Scientist: The target is a domain-containing protein of the sulphur oxidation SoxZ type, from unclassified Nitrospirota.

Target sequence: MAQVTAPTIILKSGYKKGNNVEVRVKVKYNSTTGLKFVDGKFLPADKPADYISKVEIFYGKELVSQFDLTAATSPNPLFRFRLTLDRAEPIKAVVTNNGGQKAETAQAVSF

Starting binder sequence: EKLKLIDIETEDEKDYVDFFLTFKIKDEEASVPVAALKDKKTGKLGLVLLPSVSNNPVKEEELKVFENEEEVKKFLFKVYNQ

Predicted starting complex, target first:
């Protein structure tokens, strides 16, 4: 099973209090579906399913978004969401793989 | 609060096609990536289980085969929006 590492939060500088901004979360994860698709059929792959199964986004203590994912989740997934930055509290992203391993990162928000 | 799939962008990769699904939830938008496997011999796309997005459990549909990207998009809009 691949090692879960801290995700990257991408937040463009220059935002002001009250702005609605795009936030990106990138996860480096060499995921596999556990299947191969050959001749129009699904067959078991040599490697078991290994993927990011959950992403949780916090703004301060508030859980503002949660993604419950499946083996269909892309490798090296990129998540995008919009958030109104109305307080000086961090944005935190917590990622979990289907084996229960977790990693997190936080991005400070200040005005 | 109703979850709506409002946009799908695609990126053609070597072994899969990425579908970036954009959902609207209250005043927020969120995008999640779903990969469909390419069958290089037939040109078809294969999609395994669909993801759930924020407080909206979606019925899982296992192992779907599609002729092309457009058929995948039609299916995703149907499943997530009824």
């Amino acid at each position: 099973m691949a090692q879960v590492t801290a995700p990257t939060i991408i937040l463009k500088s220059g935002y002001k209090k009250g702005n609605n901004v795009e936030v990106r979360v990138k996860v480096k994860y060499n995921s596999t579906t556990g299947l191969k698709f050959v001749d129009g059929k699904f067959l078991p792959a040599d490697k078991p399913a290994d993927y990011i199964s959950k992403v949780e986004i916090f703004y301060g203590k508030e859980l503002v978004s949660q993604f419950d994912l499946t083996a269909a989740t892309s490798p090296n997934p990129l998540f995008r969401f919009r958030l109104t930055l109305d307080r000086a509290e961090p944005i935190k992203a917590v990622v979990t793989n289907n084996g229960g391993q977790k990693a997190e990162t936080a991005q400070a928000v200040s005005f | 609060e109703k979850l709506k799939l409002i946009d799908i962008e695609t990126e053609d990769e070597k072994d899969y096609v990425d579908f970036f699904l954009t959902f609207k939830i209250k005043d927020e938008e969120a995008s999640v990536p779903v990969a469909a496997l390419k069958d290089k011999k037939t040109g078809k796309l294969g999609l395994v289980l669909l993801p759930s997005v924020s407080n909206n459990p979606v019925k899982e549909e296992e192992l779907k085969v599609f002729e092309n990207e457009e058929e995948v998009k039609k299916f995703l809009f149907k499943v997530y929006n009824q």

All structures and binding effects here are computed, not measured.

Does E29D/A35G/D39N/V53I compromise binding relative to the starting baseline? Binder Glu29 and Ala35 make backbone hydrogen bonds to target Arg82 and Ala72. Binder Asp39 hydrogen-bonds to the backbone of target Asp39 and Gly40, and binder Val53 grazes target Gln66.

Colleague: Yes, predicted binding falls sharply. The binder has no reliable placement, so there are no new contacts to interpret, and no single replacement can be blamed.

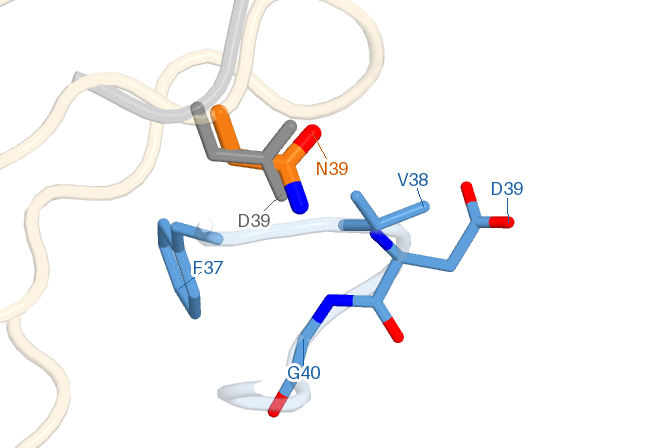
Close-up of D39N, with the old side chain gray, the new one orange, and target Phe37, Val38, Asp39 and Gly40 blue. Each close-up shows one of several predicted models, with close polar atoms joined by dashes; only those that persist from model to model count as bonds in the text.

Scientist: What would you anticipate from D39Y alone? Besides its hydrogen bonds, the binder's aspartate rests against target Phe37 and Val38, near the like charge of target Asp39.

Colleague: A large predicted decline, again without a trustworthy complex. Tyrosine removes the charge repulsion, but the target's loop probably suits a short side chain that can accept hydrogen bonds from its backbone.

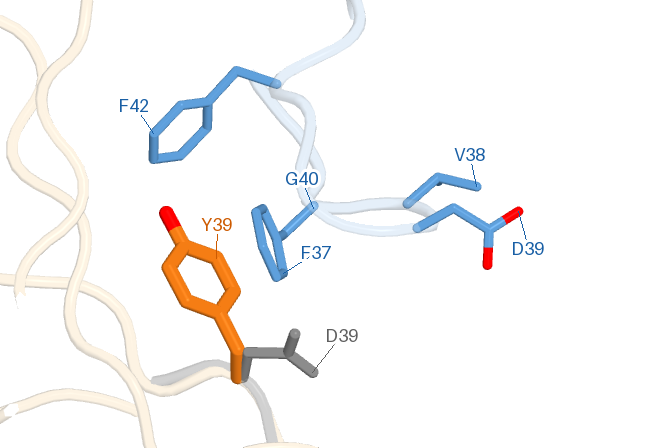
Close-up of D39Y with target Phe37, Val38, Asp39, Gly40 and Phe42.

Scientist: Could V32I/P33M/G46W/K64Y boost affinity? Binder Val32 lies against target Phe67 and Phe79, and binder Pro33 against target Ser74, Pro77, Leu78 and Phe79. Binder Gly46 and Lys64 only skim the area around target Phe42.

Colleague: No, predicted binding is much weaker, and the binding arrangement is uncertain. The added bulk may crowd the interface or disturb the binder's fold.

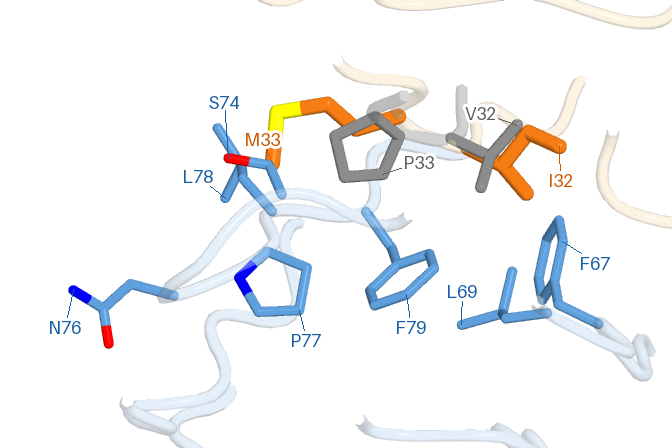
Close-up of P33M and V32I with target Phe67, Leu69, Ser74, Asn76, Pro77, Leu78 and Phe79.

Scientist: What's D18Q/L63I likely to do? Binder Asp18 hydrogen-bonds to target Ser74, and binder Leu63 leans on target Phe42.

Colleague: Greatly diminish predicted binding, leaving no dependable docked structure. The longer, neutral glutamine may miss the serine, though the isoleucine could also be responsible.

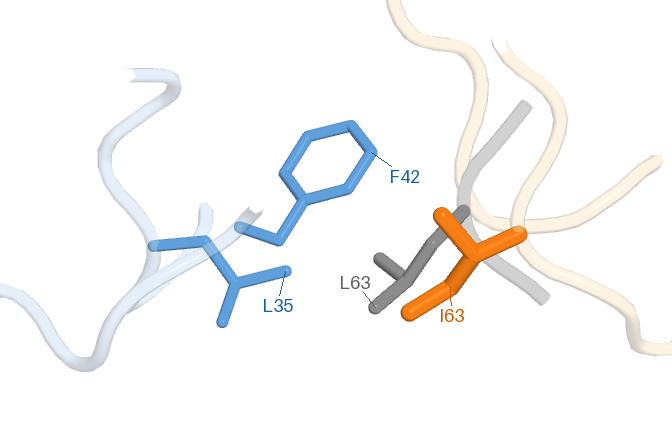
Close-up of L63I with target Leu35 and Phe42.

Scientist: Is binding worse or better with A35L/S54N? Binder Ala35 touches target Ser74 and pairs its backbone with target Ala72, while binder Ser54 pairs with the backbone of target Gln66.

Colleague: Better, by prediction, so this becomes the baseline. Both backbone pairings survive. Binder Leu35 fits against target Thr33, Ala72 and Ser74, and binder Asn54 adds a hydrogen bond to the backbone of target Gln66. Leucine plausibly fills space that alanine leaves open, but either replacement could supply the gain.

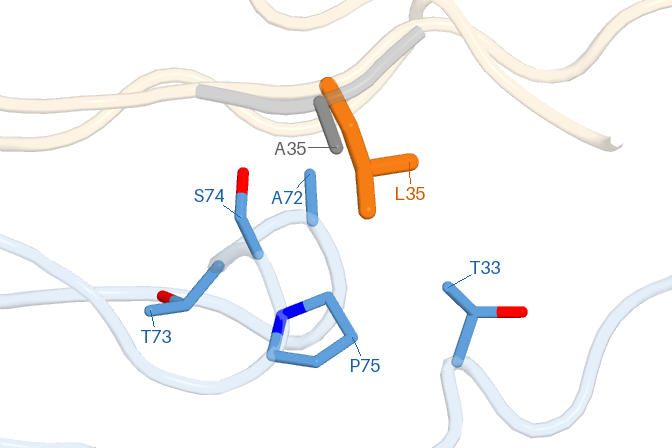
Close-up of A35L with target Thr33, Ala72, Thr73, Ser74 and Pro75.

Scientist: Does D39P/L50Y compromise binding against that baseline? Binder Asp39 still bonds to the loop at target Asp39 and Gly40, and binder Leu50 brushes target Thr70.

Colleague: Yes, severely in the prediction. Binder Pro39 keeps contact with target Phe37 but loses the hydrogen bonds, and binder Tyr50 gains nothing. The salt bridge from binder Lys41 to target Asp39 also disappears. Given D39Y, I suspect the missing aspartate.

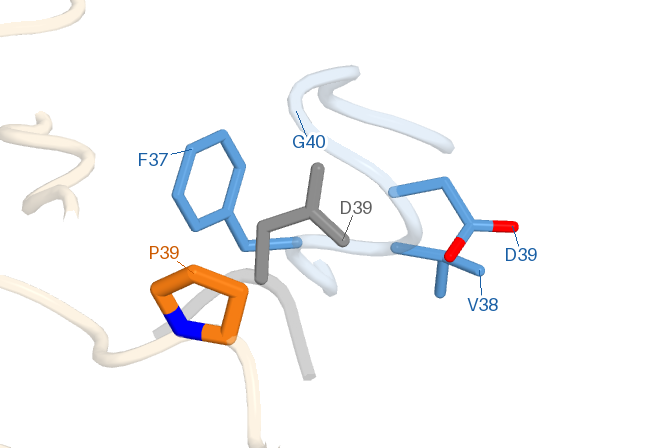
Close-up of D39P with target Phe37, Val38, Asp39 and Gly40.

Scientist: What outcome would you expect from L49G? Binder Leu49 sits in a loop against target Thr70 and hydrogen-bonds to it through its backbone.

Colleague: A predicted improvement, and it is carried forward. Binder Gly49 makes only glancing contact with target Thr70 and Ala72, so the contacts don't explain the gain. Perhaps glycine lets the loop adopt a less strained shape.

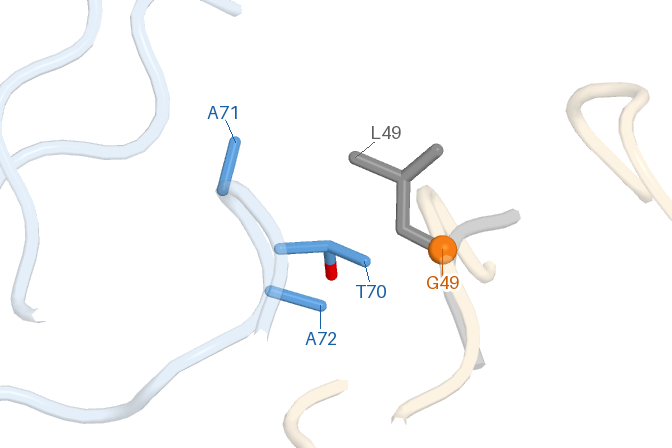
Close-up of L49G with target Thr70, Ala71 and Ala72.

Scientist: Could P33Y/K44V/P51D/K64F strengthen binding? Binder Pro33 meets target Pro77 and Phe79, and binder Lys44 meets target Phe37. Binder Pro51 is loosely beside target Asp68 and Leu69, as binder Lys64 is beside target Phe42.

Colleague: No, it greatly reduces predicted binding. Binder Tyr33 trades proline's partners for target Ser74 and Leu78, and binder Tyr16 leaves target Pro75. Binder Asp51 gains hydrogen bonds to target Thr70, while the other replacements change little. Position 33 may need a compact residue, though it isn't tested alone.

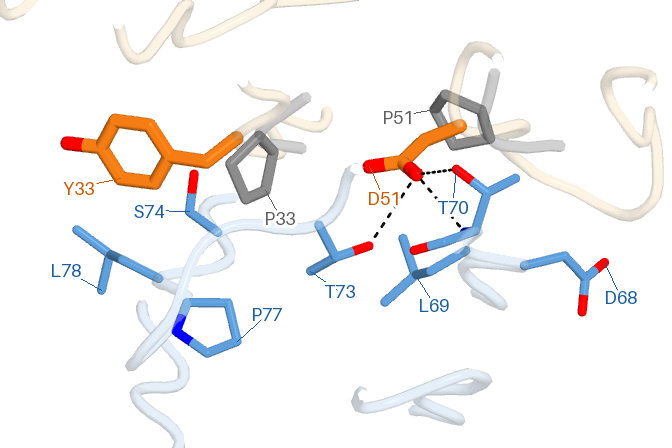
Close-up of P33Y and P51D with target Asp68, Leu69, Thr70, Thr73, Ser74, Pro77 and Leu78.

Scientist: What's V32P/L63E likely to do? Binder Val32 contacts target Phe67 and Phe79, and binder Leu63 contacts target Phe42.

Colleague: Essentially nothing to predicted binding, so the baseline stays. Both new residues keep those partners, and binder Glu9 gains a salt bridge to target Arg80. Proline presumably offers the aromatic rings a small nonpolar surface much like valine's.

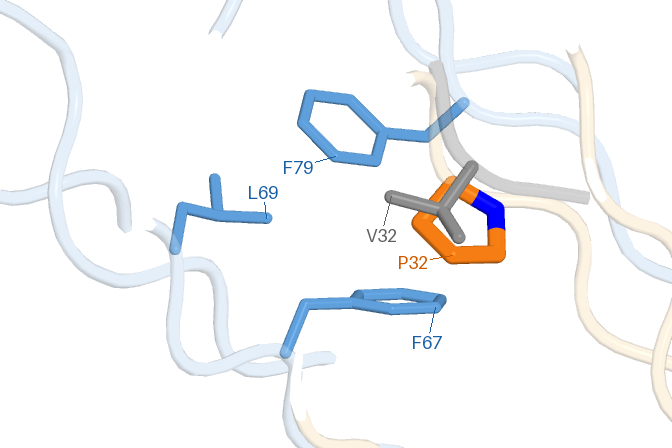
Close-up of V32P with target Phe67, Leu69 and Phe79.

Scientist: Is binding worse or better with N55G? Binder Asn55, in a loop, hydrogen-bonds to target Gln66.

Colleague: Neither; the prediction is about level. Binder Gly55 loses that bond and just grazes target Asp68. The bond may be worth little because water can satisfy the same groups.

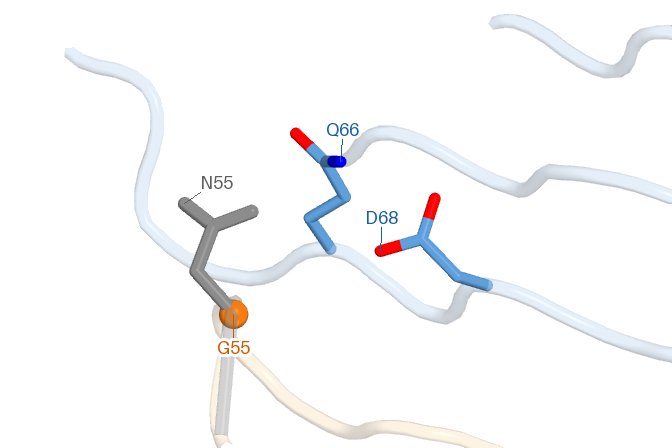
Close-up of N55G with target Gln66 and Asp68.

Scientist: Does K41R/L45A compromise binding? Binder Lys41 now has only slight contact with target Asp39, and binder Leu45 with target Phe37.

Colleague: No, it is predicted to match the baseline. Binder Arg41 forms a salt bridge with target Asp39, but binder Val48 loses touch with target Phe42. These shifts may cancel, or the charge pair may simply add little.

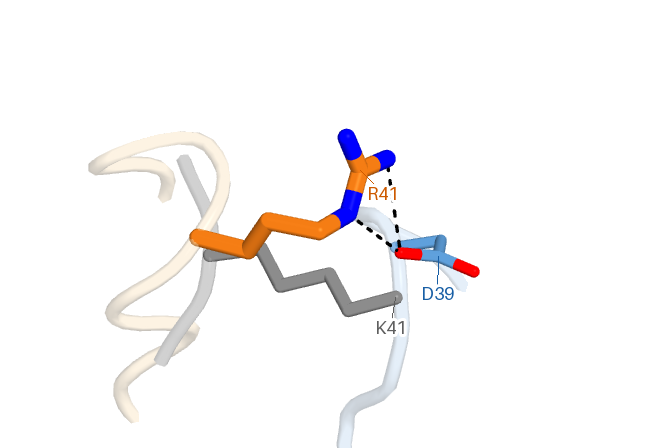
Close-up of K41R with target Asp39.

Scientist: What would you anticipate from L63E by itself, replacing the binder leucine against target Phe42?

Colleague: Essentially no predicted change. Binder Glu63 still touches the ring, probably with its carbon stem while the charge stays in water.

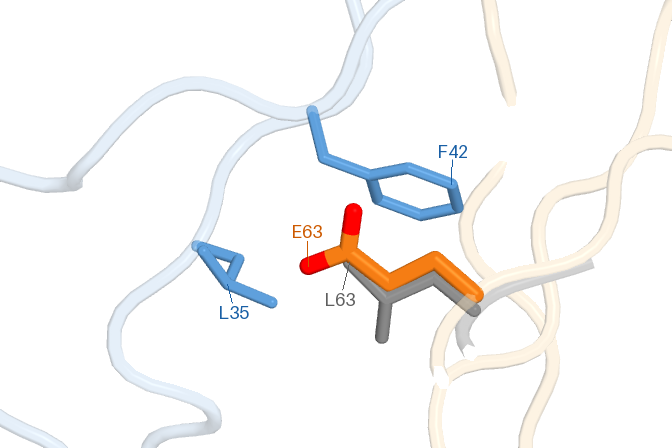
Close-up of L63E with target Leu35 and Phe42.

Scientist: Could V32P alone boost affinity, where the binder's valine meets target Phe67 and Phe79?

Colleague: No, predicted binding stays level. Binder Pro32 holds both contacts, and the salt bridge from binder Glu9 to target Arg80 reappears without evident benefit. The backbone here apparently tolerates proline's ring.

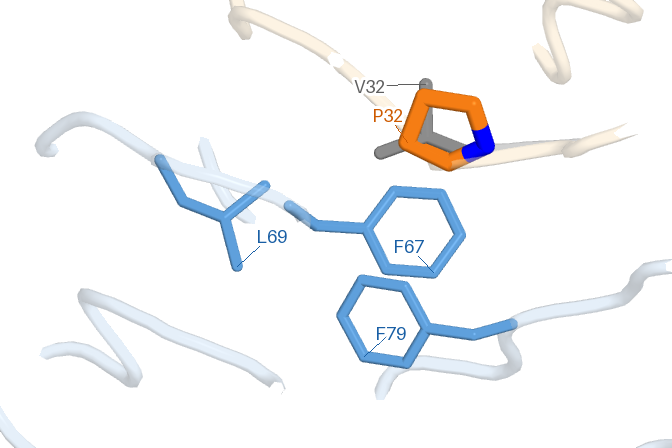
Close-up of V32P with target Phe67, Leu69 and Phe79.

Scientist: What's Y16E/V34I/L35Y/L50F likely to do? Binder Tyr16 rests on target Pro75, and binder Leu35 on target Thr33, Ala72 and Ser74. Binder Val34 skims target Ala72 and Ser74, and binder Leu50 skims target Thr70.

Colleague: Diminish predicted binding by a wide margin. Binder Tyr35 extends to target Thr73 and Pro75, and binder Ile34 settles against target Ala72. However, binder Glu16 makes no lasting contact, and binder Asp18 loses its bond to target Ser74. Aromatic rings suit proline, so losing Tyr16 may hurt, and the larger Tyr35 may displace its neighbours.

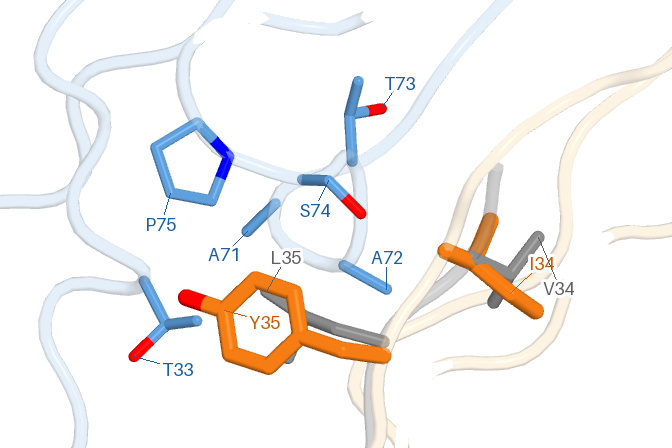
Close-up of L35Y and V34I with target Thr33, Ala71, Ala72, Thr73, Ser74 and Pro75.

Scientist: Is binding worse or better with A30L/V32P/L63E/L76F? Binder Ala30 touches target Phe67, and binder Val32 and Leu63 have their same phenylalanine partners. Binder Leu76, in a helix, has no persistent target contact.

Colleague: Better in the prediction, making this the new baseline. Binder Leu30 spans target Ser65 and Phe67, binder Pro32 and Glu63 keep the old contacts, and binder Phe76 stays off the interface. Since V32P/L63E is neutral, fuller nonpolar coverage by Leu30 is the likeliest cause, though Phe76 could act through the fold.

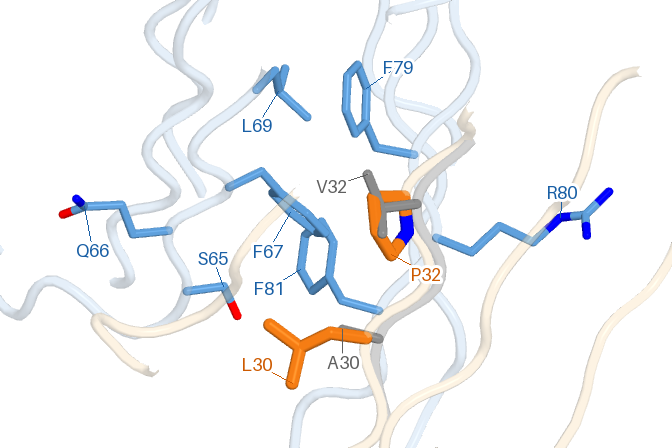
Close-up of A30L and V32P with target Ser65, Gln66, Phe67, Leu69, Phe79, Arg80 and Phe81.

Scientist: Does L35Y/K41D/N55K/E63P compromise binding? Binder Leu35 sits at target Thr33, Ala72 and Ser74, and binder Lys41 is near target Asp39. Binder Asn55 bonds to target Gln66, and binder Glu63 touches target Phe42.

Colleague: Yes, predicted binding is weaker. Binder Tyr35 again reaches target Pro75, and binder Tyr16 loses that contact, suggesting they compete. Binder Asp41 brings a like charge near target Asp39, which may also cost something. Binder Lys55 touches target Gln66 without the hydrogen bond, and binder Pro63 stays on target Phe42.

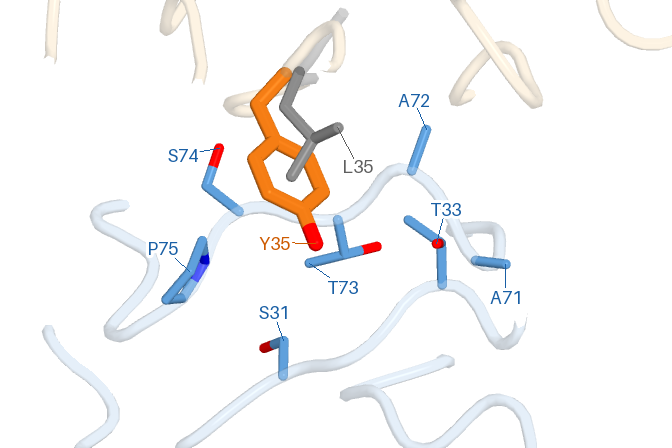
Close-up of L35Y with target Ser31, Thr33, Ala71, Ala72, Thr73, Ser74 and Pro75.

Scientist: What would you expect from D18T/P51F? Binder Asp18 hydrogen-bonds to target Ser74, and binder Pro51 lightly contacts target Asp68 and Leu69.

Colleague: A steep predicted decline. Binder Phe51 lies against target Leu69, but binder Thr18 loses steady contact with the target, and binder Tyr16 slips off target Pro75. With D18Q in mind, aspartate's length and charge may suit the serine best. Losing proline's rigidity at 51 could matter too.

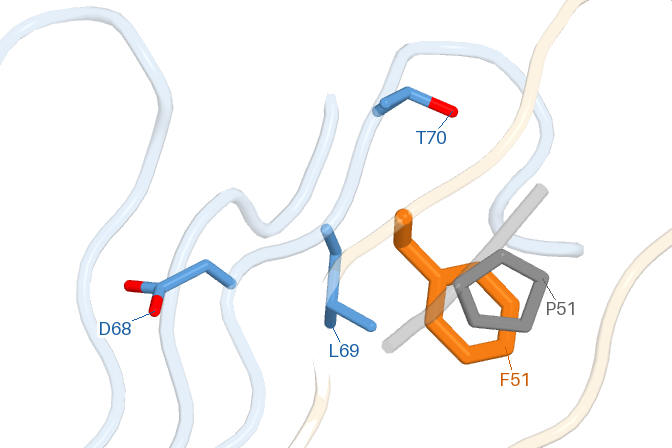
Close-up of P51F with target Asp68, Leu69 and Thr70.

Scientist: Could L30V boost affinity? Binder Leu30 lies across target Ser65 and Phe67.

Colleague: No, it reduces predicted binding. Binder Val30 keeps target Phe67 and picks up target Phe81, but loses target Ser65. Leucine's longer reach seems to cover this patch better.

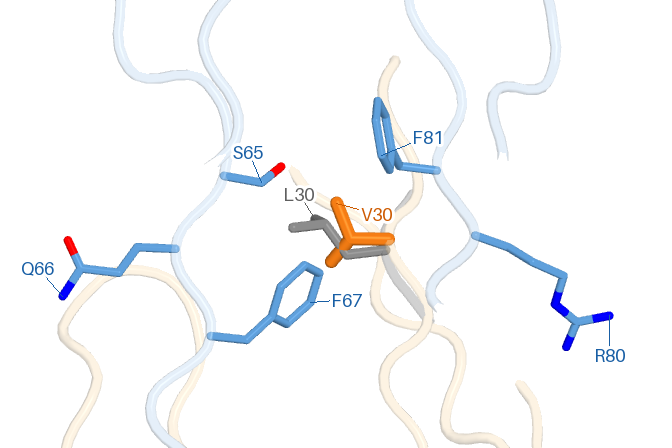
Close-up of L30V with target Ser65, Gln66, Phe67, Arg80 and Phe81.

Scientist: Which design is best overall, and what does this target want?

Colleague: The best carries A30L/V32P/A35L/L49G/S54N/L63E/L76F. It is predicted to bind far better than the start, with a confidently modelled interface.

Final sequence: EKLKLIDIETEDEKDYVDFFLTFKIKDEELSPPVLALKDKKTGKLGLVGLPSVNNNPVKEEEEKVFENEEEVKKFFFKVYNQ

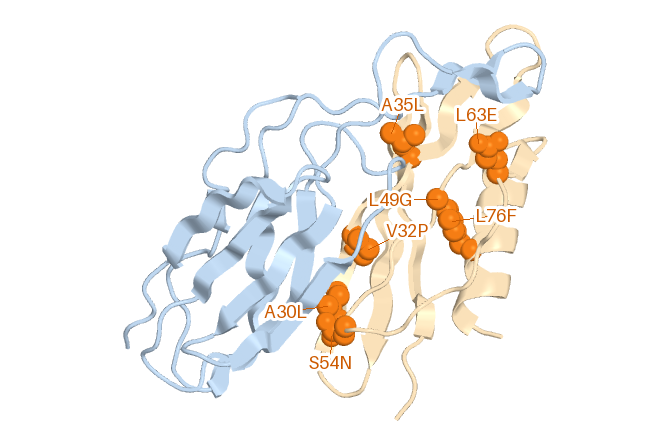
The whole final complex, with the target pale blue, the binder pale orange, and side chains that differ from the start as orange spheres.

Colleague: The predictions favor a binder that pairs its backbone with the target's, from binder Glu29, Ser31 and Leu35 to target Arg82, Arg80 and Ala72, and from binder Ser52 and Asn54 to target Asp68 and Gln66.

Around that frame they favor moderately sized nonpolar side chains. That means leucine at binder 30 over target Ser65 and Phe67, valine or proline at 32, proline at 33 beside target Phe79, and leucine at 35 near target Thr33. They also favor keeping binder Tyr16 on target Pro75, Asp18 at target Ser74 and Asp39 at the target's Asp39–Gly40 loop, with glycine at binder 49. Binder positions 55 and 63 appear more forgiving.

Avoid tyrosine at binder 39 and valine at 30, each predicted to weaken binding on its own. Bulky residues at 33 or 35, replacements of Asp18 or Pro51, and a negative charge at 41 also look unfavorable, though only tested alongside other changes. Extra salt bridges bring no clear predicted gain.